The starting design is a 124-residue nanobody that sits against a thioesterase from a Chloroflexota bacterium, gripping it with two loops, CDR2 and CDR3.

Target sequence: MPDLTDKIQQGLKHEREWTVADCMLYSPGGDPSRATLSSPSMINELETTAMLGLDHLLPNDGFTVGFHVDIKHVAPAPPGARMKTTAELIEVSGTRFRFHVEAHDLDSGKLIGIGTHRRAAIFP

Starting design: QVQLQESGGGLVQAGGSLRLSCATSTHLSNLGFVAWFRQAPGKEREFVAVLDIPPDATDYANSVKNRFTISRDNAKNTVYLQMNSLKPEDTAVYYCAAGNSLIGVFKPRRLDNWGQGTQVTVSS

Computed backbone of the complex, before any changes:
Amino acid sequence: MPDLTDKIQQGLKHEREWTVADCMLYSPGGDPSRATLSSPSMINELETTAMLGLDHLLPNDGFTVGFHVDIKHVAPAPPGARMKTTAELIEVSGTRFRFHVEAHDLDSGKLIGIGTHRRAAIFP
Amino acid sequence: QVQLQESGGGLVQAGGSLRLSCATSTHLSNLGFVAWFRQAPGKEREFVAVLDIPPDATDYANSVKNRFTISRDNAKNTVYLQMNSLKPEDTAVYYCAAGNSLIGVFKPRRLDNWGQGTQVTVSS
């Protein structure tokens, strides 16, 4: 197993800014006037934030795969909303990693999603 | 295979600005990302910036954060790298790369679709 020391430790933090795109929306009852960011799309952006914050530090062409999500979608986000997702590494156990993750409306700071996400490293 | 062509490189004094262009042979909506890398003499190719398409999310190397901005113009099938407050350390050949998945995006050996590069030289 490659050495994962000094650069990959608790407190490692990454964030991304993005825009809610049409393909990320859910419309309850098929009503476009009610369209908001879907939970699966929000979760995907949270996982991507964790992945990109960690994978650039992995040696030997390593990458991670997600295997656990425990995320609450606590408020809607409208079409075109500017978003900020953050991932903070809170536990490292061998080649497994636990993140605290949050999604916020970038302009207002409103909390949209929060929870934990776990990833495992794979070395080709 | 998507063809990529960089342009906009040149010689500039420290503190100056340049805008690089990465023209693609396809609609940008057909790509998952476009990224910029750079390679200084005697060094490995290193990540600079990436634009995730969609949701127009961006990531930057720490060394260029707040100085460089990645953006796109869909009508021209072109991704830009605006480079401000240039330093001699930014001297390198700049390459664009494109692909469909962000897994391994920071690892140049995992990317298969590159432009031919454009030289940026920053004099002190």
């Amino acid at each position: 197993m490659p050495d994962l020391t000094d650069k990959i430790q608790q407190g490692l933090k990454h964030e991304r800014e993005w825009t809610v795109a049409d393909c990320m929306l859910y419309s309850p009852g098929g009503d476009p006037s009610r369209a908001t960011l879907s939970s699966p799309s929000m979760i995907n952006e949270l996982e991507t934030t964790a992945m990109l914050g960690l994978d650039h530090l992995l040696p030997n062409d390593g990458f991670t795969v997600g295997f656990h999500v425990d995320i609450k979608h606590v408020a809607p986000a409208p079409p075109g909303a500017r978003m900020k997702t953050t991932a903070e590494l809170i536990e490292v156990s061998g080649t497994r990693f636990r993140f605290h993750v949050e999604a916020h409306d970038l302009d207002s700071g409103k909390l949209i999603g929060i929870g934990t996400h776990r990833r495992a490293a794979i070395f080709p | 295979q998507v063809q990529l062509q960089e342009s906009g490189g040149g010689l500039v004094q420290a503190g100056g600005s340049l805008r690089l262009s990465c023209a693609t042979s396809t609609h940008l909506s057909n790509l998952g990302f476009v990224a910029w890398f750079r390679q200084a003499p005697g060094k490995e190719r290193e990540f600079v910036a990436v634009l995730d398409i969609p949701p127009d999310a961006t990531d930057y190397a720490n060394s260029v954060k707040n100085r460089f901005t990645i953006s796109r113009d869909n009508a021209k099938n072109t991704v830009y790298l605006q480079m401000n407050s240039l330093k001699p350390e930014d001297t390198a050949v700049y390459y664009c790369a494109a692909g469909n998945s962000l897994i391994g995006v920071f690892k140049p050996r995992r990317l298969d679709n590159w432009g031919q590069g454009t030289q940026v030289t920053v004099s002190s």

Every structure and every change in binding described here is a computed prediction, not an experimental observation. Residues are numbered sequentially along each chain, without an antibody numbering scheme.

In CDR2, binder D52 and D59 form salt bridges with target R16, and D59 also hydrogen-bonds to target H14. Binder P55 rests against target W18, M24 and E45. In CDR3, binder L102, I103 and F106 cover a largely nonpolar patch made of target M51, L52, H56 and F63, while binder K107, R109 and R110 gather around target D61. Each round makes one substitution in the incumbent, the best design so far.

Round 1 changes R to H at position 109. In this variant, the predicted interaction with the target is preserved. Arginine forms a salt bridge with target D61, whereas histidine hydrogen-bonds to that residue and lies against it. One polar contact seems to stand in for the other, and the starting design remains the incumbent.

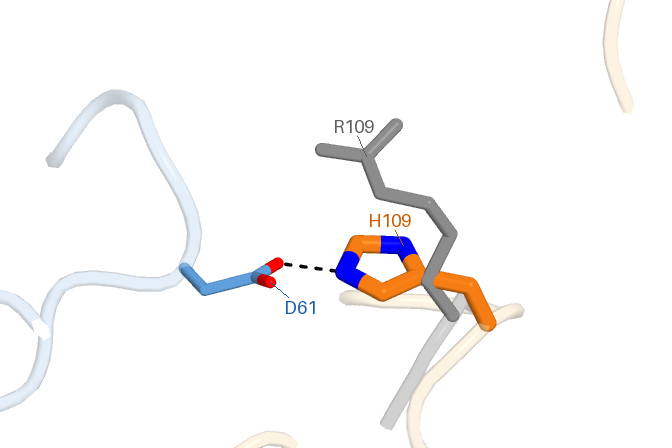
R to H at position 109 beside target D61, with the old side chain in gray, the new one in orange and the target in blue. These views use one predicted model apiece and draw its polar contacts as dashes; the text follows the consensus of the predictions, so the two can differ.

Round 2 changes L to R at position 102. With this substitution, the modelled affinity falls. Leucine's contact with target L52 disappears, and arginine puts a positive charge near target R16. Repulsion and lost nonpolar contact probably outweigh the hydrogen bonds gained elsewhere, to the backbone of target E17 and G62. Leucine stays.

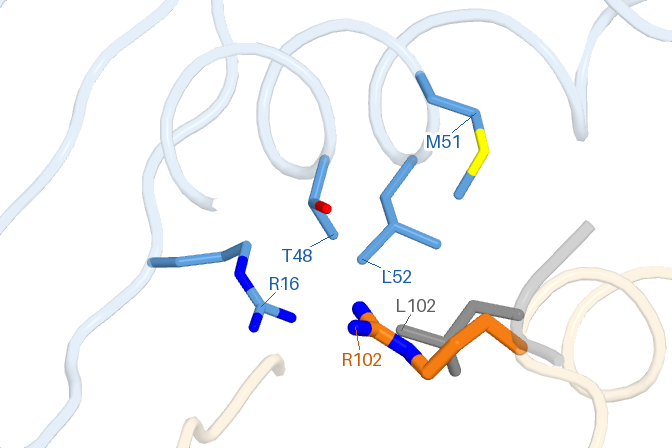
L to R at position 102, with target R16, T48, M51 and L52.

Round 3 changes D to L at position 52. With leucine present, the binder's hold is predicted to loosen. Aspartate sits near the like-charged target E45, but it also forms a salt bridge with target R16. Leucine only grazes target R16, T48 and L52, and other losses include the salt bridge from binder D59 to R16. Pairing with this arginine appears to be worth the nearby repulsion, and aspartate is retained.

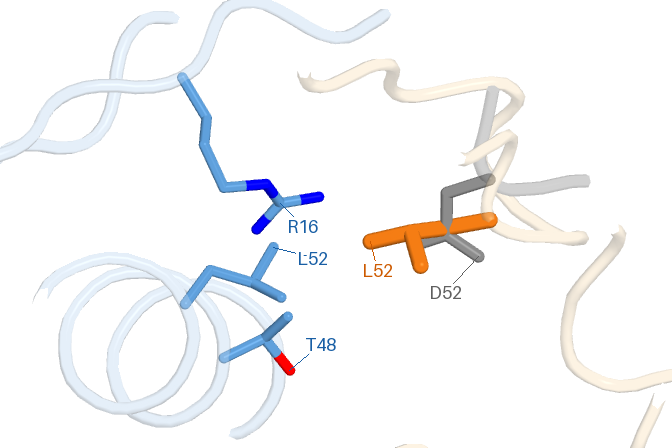
D to L at binder position 52, with target R16, T48 and L52.

Round 4 changes F to H at position 106. Relative to the incumbent, computed binding improves. Both rings lie against target L52 and H56, so the contacts do not explain the gain. A smaller, more polar ring may suit a site bordered by a histidine. H106 is carried forward.

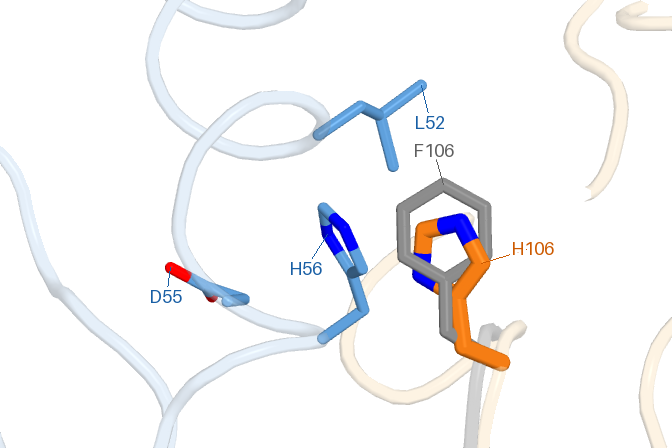
F to H at position 106, with target L52, D55 and H56.

Round 5 changes H to G at position 106. For this variant, we expect binding to be far weaker than the incumbent's. Glycine has no side chain to lay against target L52 and H56, and merely brushes target D55 and H56. Binder I103 also loses its contact with target F63. New polar contacts elsewhere apparently cannot make up for the missing ring, and histidine stays.

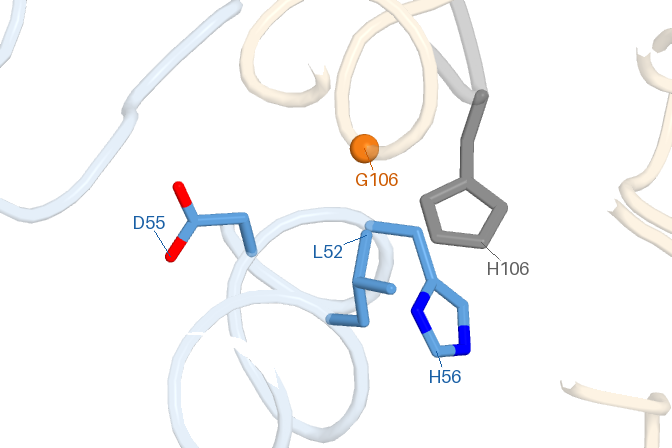
H to G at position 106, with target L52, D55 and H56.

Round 6 changes K to N at position 107. The predicted effect on binding is negligible. Lysine runs alongside target D61 and hydrogen-bonds to the backbone of target L58 and G62. The shorter asparagine hydrogen-bonds to D61 instead. The trade looks roughly even, and the incumbent keeps lysine.

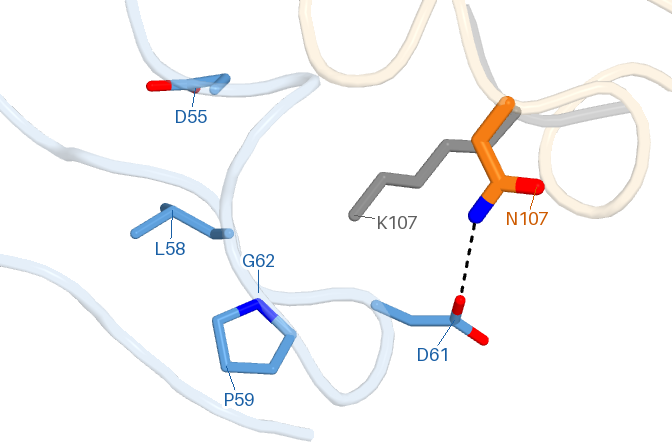
K to N at position 107, with target D55, L58, P59, D61 and G62.

Round 7 changes P to A at position 55. In this variant, the modelled interaction is strengthened. Alanine gives up proline's contacts with target W18, M24 and E45 but keeps the hydrogen bond between its backbone and that of target T19. Elsewhere, binder K107 gains a hydrogen bond to the backbone of target D55, and binder L102 eases away from target L52. Less contact can be an advantage, perhaps because a small side chain lets the backbones meet without crowding. A55 joins H106 in the incumbent.

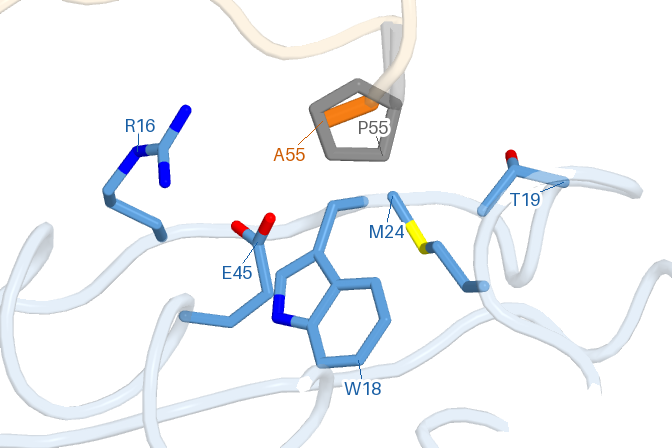
P to A at position 55, with target R16, W18, T19, M24 and E45.

Round 8 changes K to N at position 107 again, now with A55 in place. The predicted affinity stays about where it was. Asparagine's hydrogen bond to target D61 replaces lysine's bonds to the backbone of target D55, L58 and G62, and binder I103 slips off target F63. Similar results in two backgrounds suggest that either polar arrangement serves. Lysine remains.

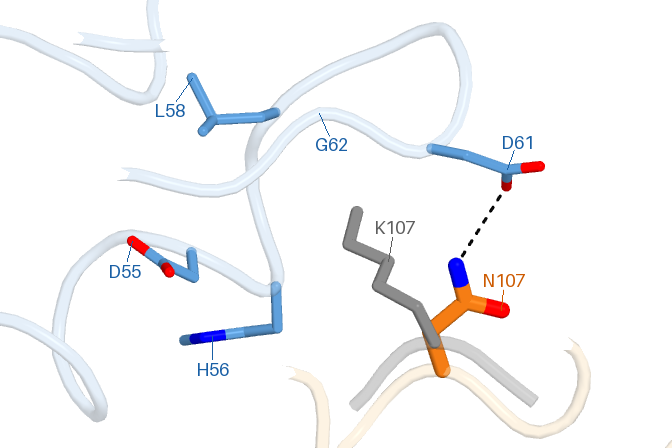
K to N at position 107, with target D55, H56, L58, D61 and G62.

Round 9 changes A to L at position 55. With leucine here, the binder's hold is expected to loosen. The backbone hydrogen bond to target T19 persists, and leucine restores the contacts that proline makes with target W18, M24 and E45, while binder I103 loses target F63. Since leucine lacks proline's backbone constraint, the result points to bulk as a liability here. Alanine stays.

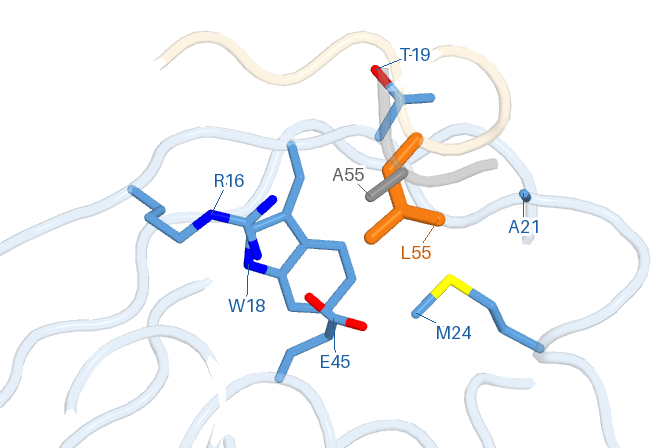
A to L at position 55, with target residues including W18, T19, M24 and E45.

Round 10 changes I to F at position 103. Against the incumbent, predicted binding improves. Isoleucine touches both target M51 and F63, whereas phenylalanine settles against F63 alone. A plausible reading is that two aromatic rings fit together better than a branched side chain fits between two neighbours. F103 is carried forward with A55 and H106.

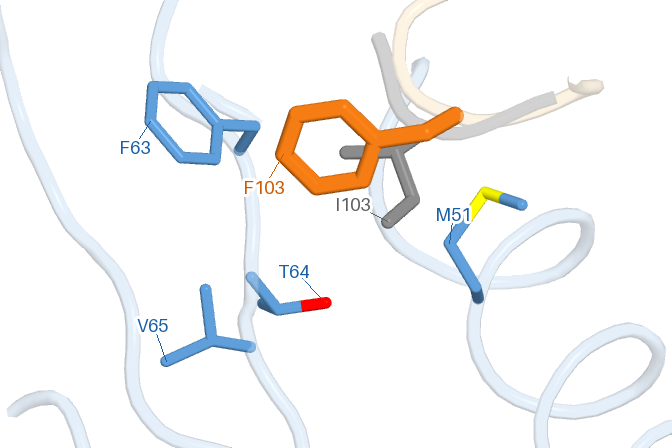
I to F at position 103, with target M51, F63, T64 and V65.

Round 11 changes L to P at position 102. We expect this variant to bind far more weakly than the incumbent. Leucine by now only skims target R16, T48, M51 and L52, and proline skims L52 alone. Although CDR2 picks up contacts, binder F103 and R110 both come off target F63. Proline restricts the backbone and may bend CDR3 away from that ring. Leucine is kept.

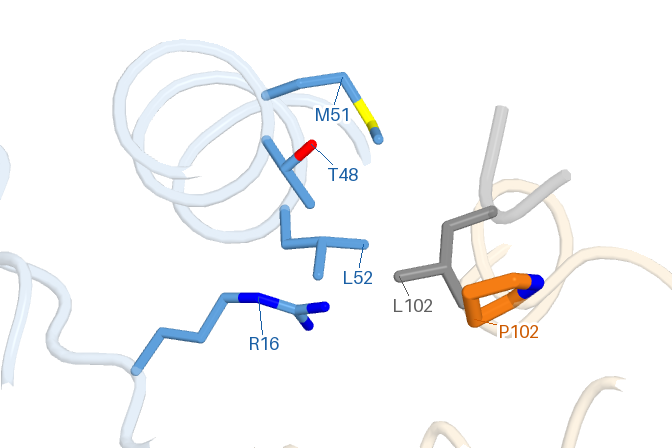
L to P at position 102, with target R16, T48, M51 and L52.

Round 12 changes L to W at position 102. The computed effect on binding is strongly unfavorable. Tryptophan presses against target R16, T48 and L52, which leucine only brushes, and new contacts form elsewhere with target D55 and H56. However, target D61 loses its salt bridge with binder R109 and its contact with binder K107. The large ring seems to shift how the binder sits, and the incumbent stands.

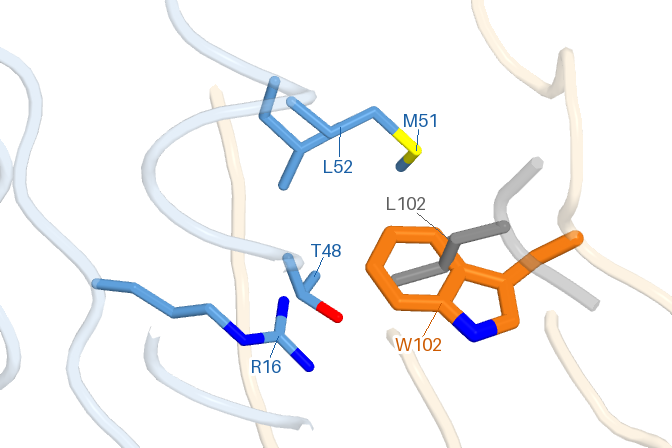
L to W at position 102, with target R16, T48, M51 and L52.

Round 13 changes A to T at position 55. In this variant, the predicted interaction is weakened. Threonine keeps the backbone bond to target T19 and adds contacts with target W18 and M24. CDR3 contacts shift in both directions, and binder D52 loses its salt bridge with target R16. Even a modest branched side chain may be enough to displace CDR2. Alanine is retained.

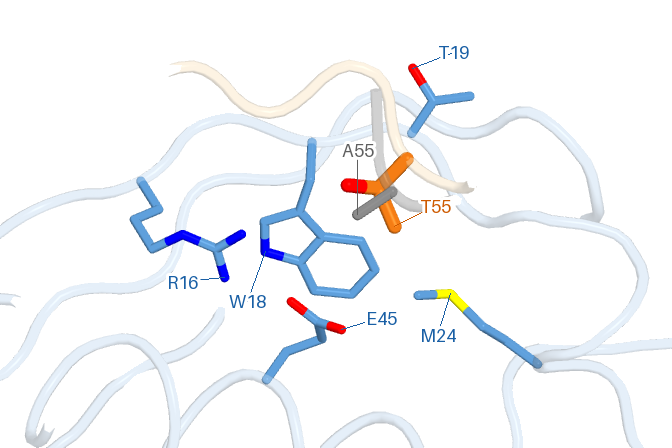
A to T at position 55, with target R16, W18, T19, M24 and E45.

Round 14 changes D to W at position 59. With this substitution, the modelled affinity falls sharply. In the incumbent, aspartate hydrogen-bonds to target H14. Tryptophan loses that bond and leans on target H14 and H56 instead. A broad ring is apparently a poor replacement for a small, charged hydrogen-bond acceptor here, and aspartate stays.

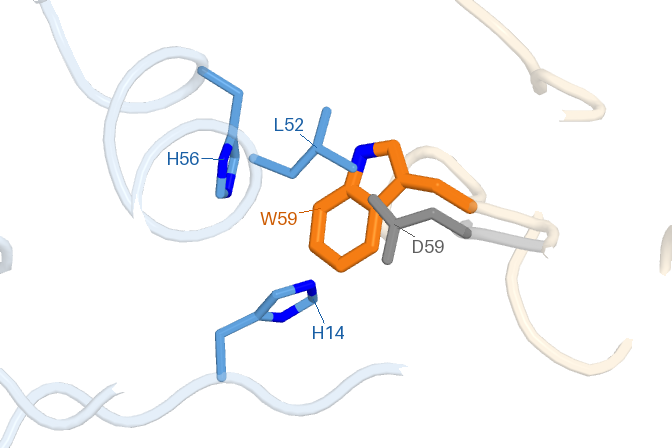
D to W at position 59, with target H14, L52 and H56.

Round 15 changes L to S at position 102. With serine present, the binder's hold is predicted to loosen greatly. Leucine's light touches give way to no lasting contact at all. Binder F103 moves from target F63 to M51, and binder K107 no longer rests on target D61. Together with the other substitutions at this position, this suggests that leucine acts as a nonpolar spacer that helps seat CDR3. It remains in place.

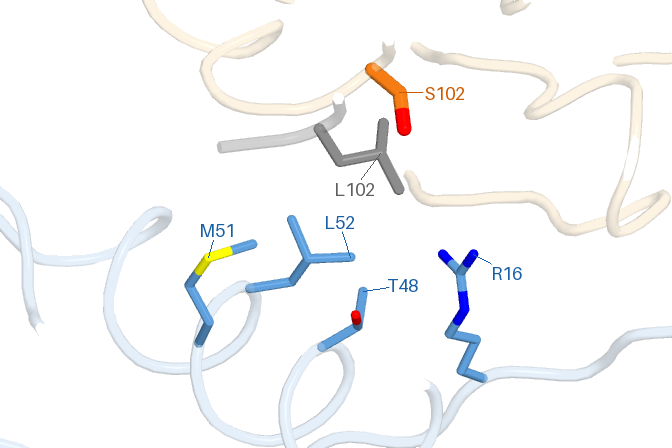
L to S at position 102, with target R16, T48, M51 and L52.

Round 16 changes A to F at position 55. For this variant, we expect much weaker binding than the incumbent's. The backbone bond to target T19 survives, and the ring reaches target A21, C23 and M24. Binder L102 regains target L52, but binder K107 loses its contacts with target D55, D61 and G62. Making room for the ring in CDR2 may disturb CDR3 as well. Alanine stays.

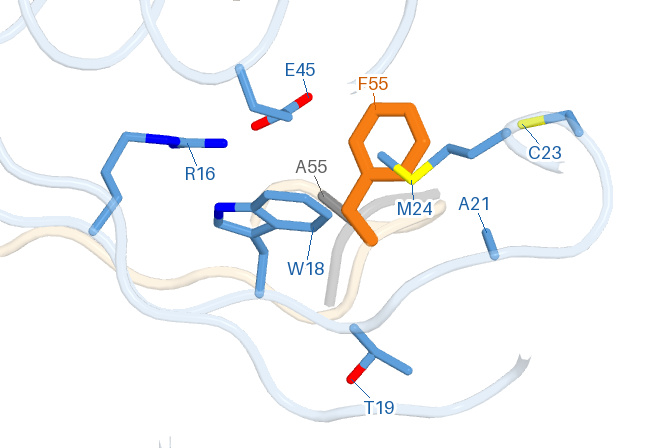
A to F at position 55, with target residues including T19, A21, C23 and M24.

The best design overall is the incumbent from round 10, which combines P to A at position 55, I to F at position 103 and F to H at position 106. Its predicted binding is far better than the starting design's, and its interface is modelled with confidence.

Final design: QVQLQESGGGLVQAGGSLRLSCATSTHLSNLGFVAWFRQAPGKEREFVAVLDIPADATDYANSVKNRFTISRDNAKNTVYLQMNSLKPEDTAVYYCAAGNSLFGVHKPRRLDNWGQGTQVTVSS

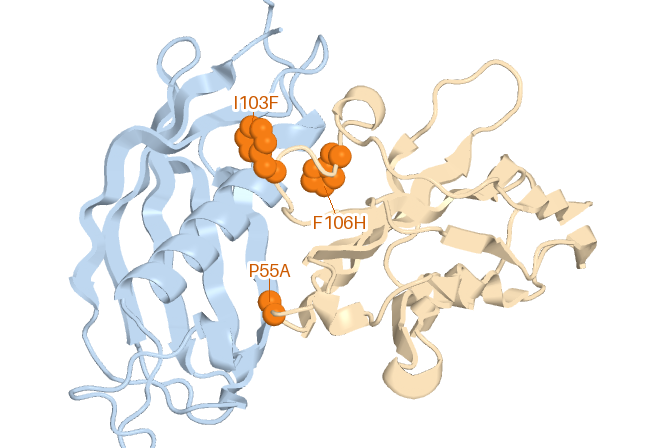
The whole final complex, with the target in pale blue, the binder in pale orange and the side chains that differ from the start as orange spheres.

In CDR2, the predictions favor small side chains and well-placed acids. Binder D52 pairs with target R16 and binder D59 hydrogen-bonds to target H14, and the larger hydrophobic replacement tried at each is unfavorable. Position 55 does best with alanine: proline, leucine, threonine and phenylalanine all keep the backbone bond to target T19 and touch more of the target, yet all fare worse. In the final model, binder D56 also pairs with target R82 and binder A57 rests on target W18, though neither position is tested.

In CDR3, the predictions favor phenylalanine at 103 against target F63, and a ring at 106, preferably histidine, against target L52 and H56. Position 102 calls for a medium-sized nonpolar side chain such as leucine, however slight its contacts look. The polar positions around target D61 are more forgiving, accepting lysine or asparagine at 107 and arginine or histidine at 109. The changes to avoid are added bulk at 55, loss of the acids at 52 and 59, removal of the ring at 106, and a positive charge, a proline, or a much larger or smaller side chain at 102.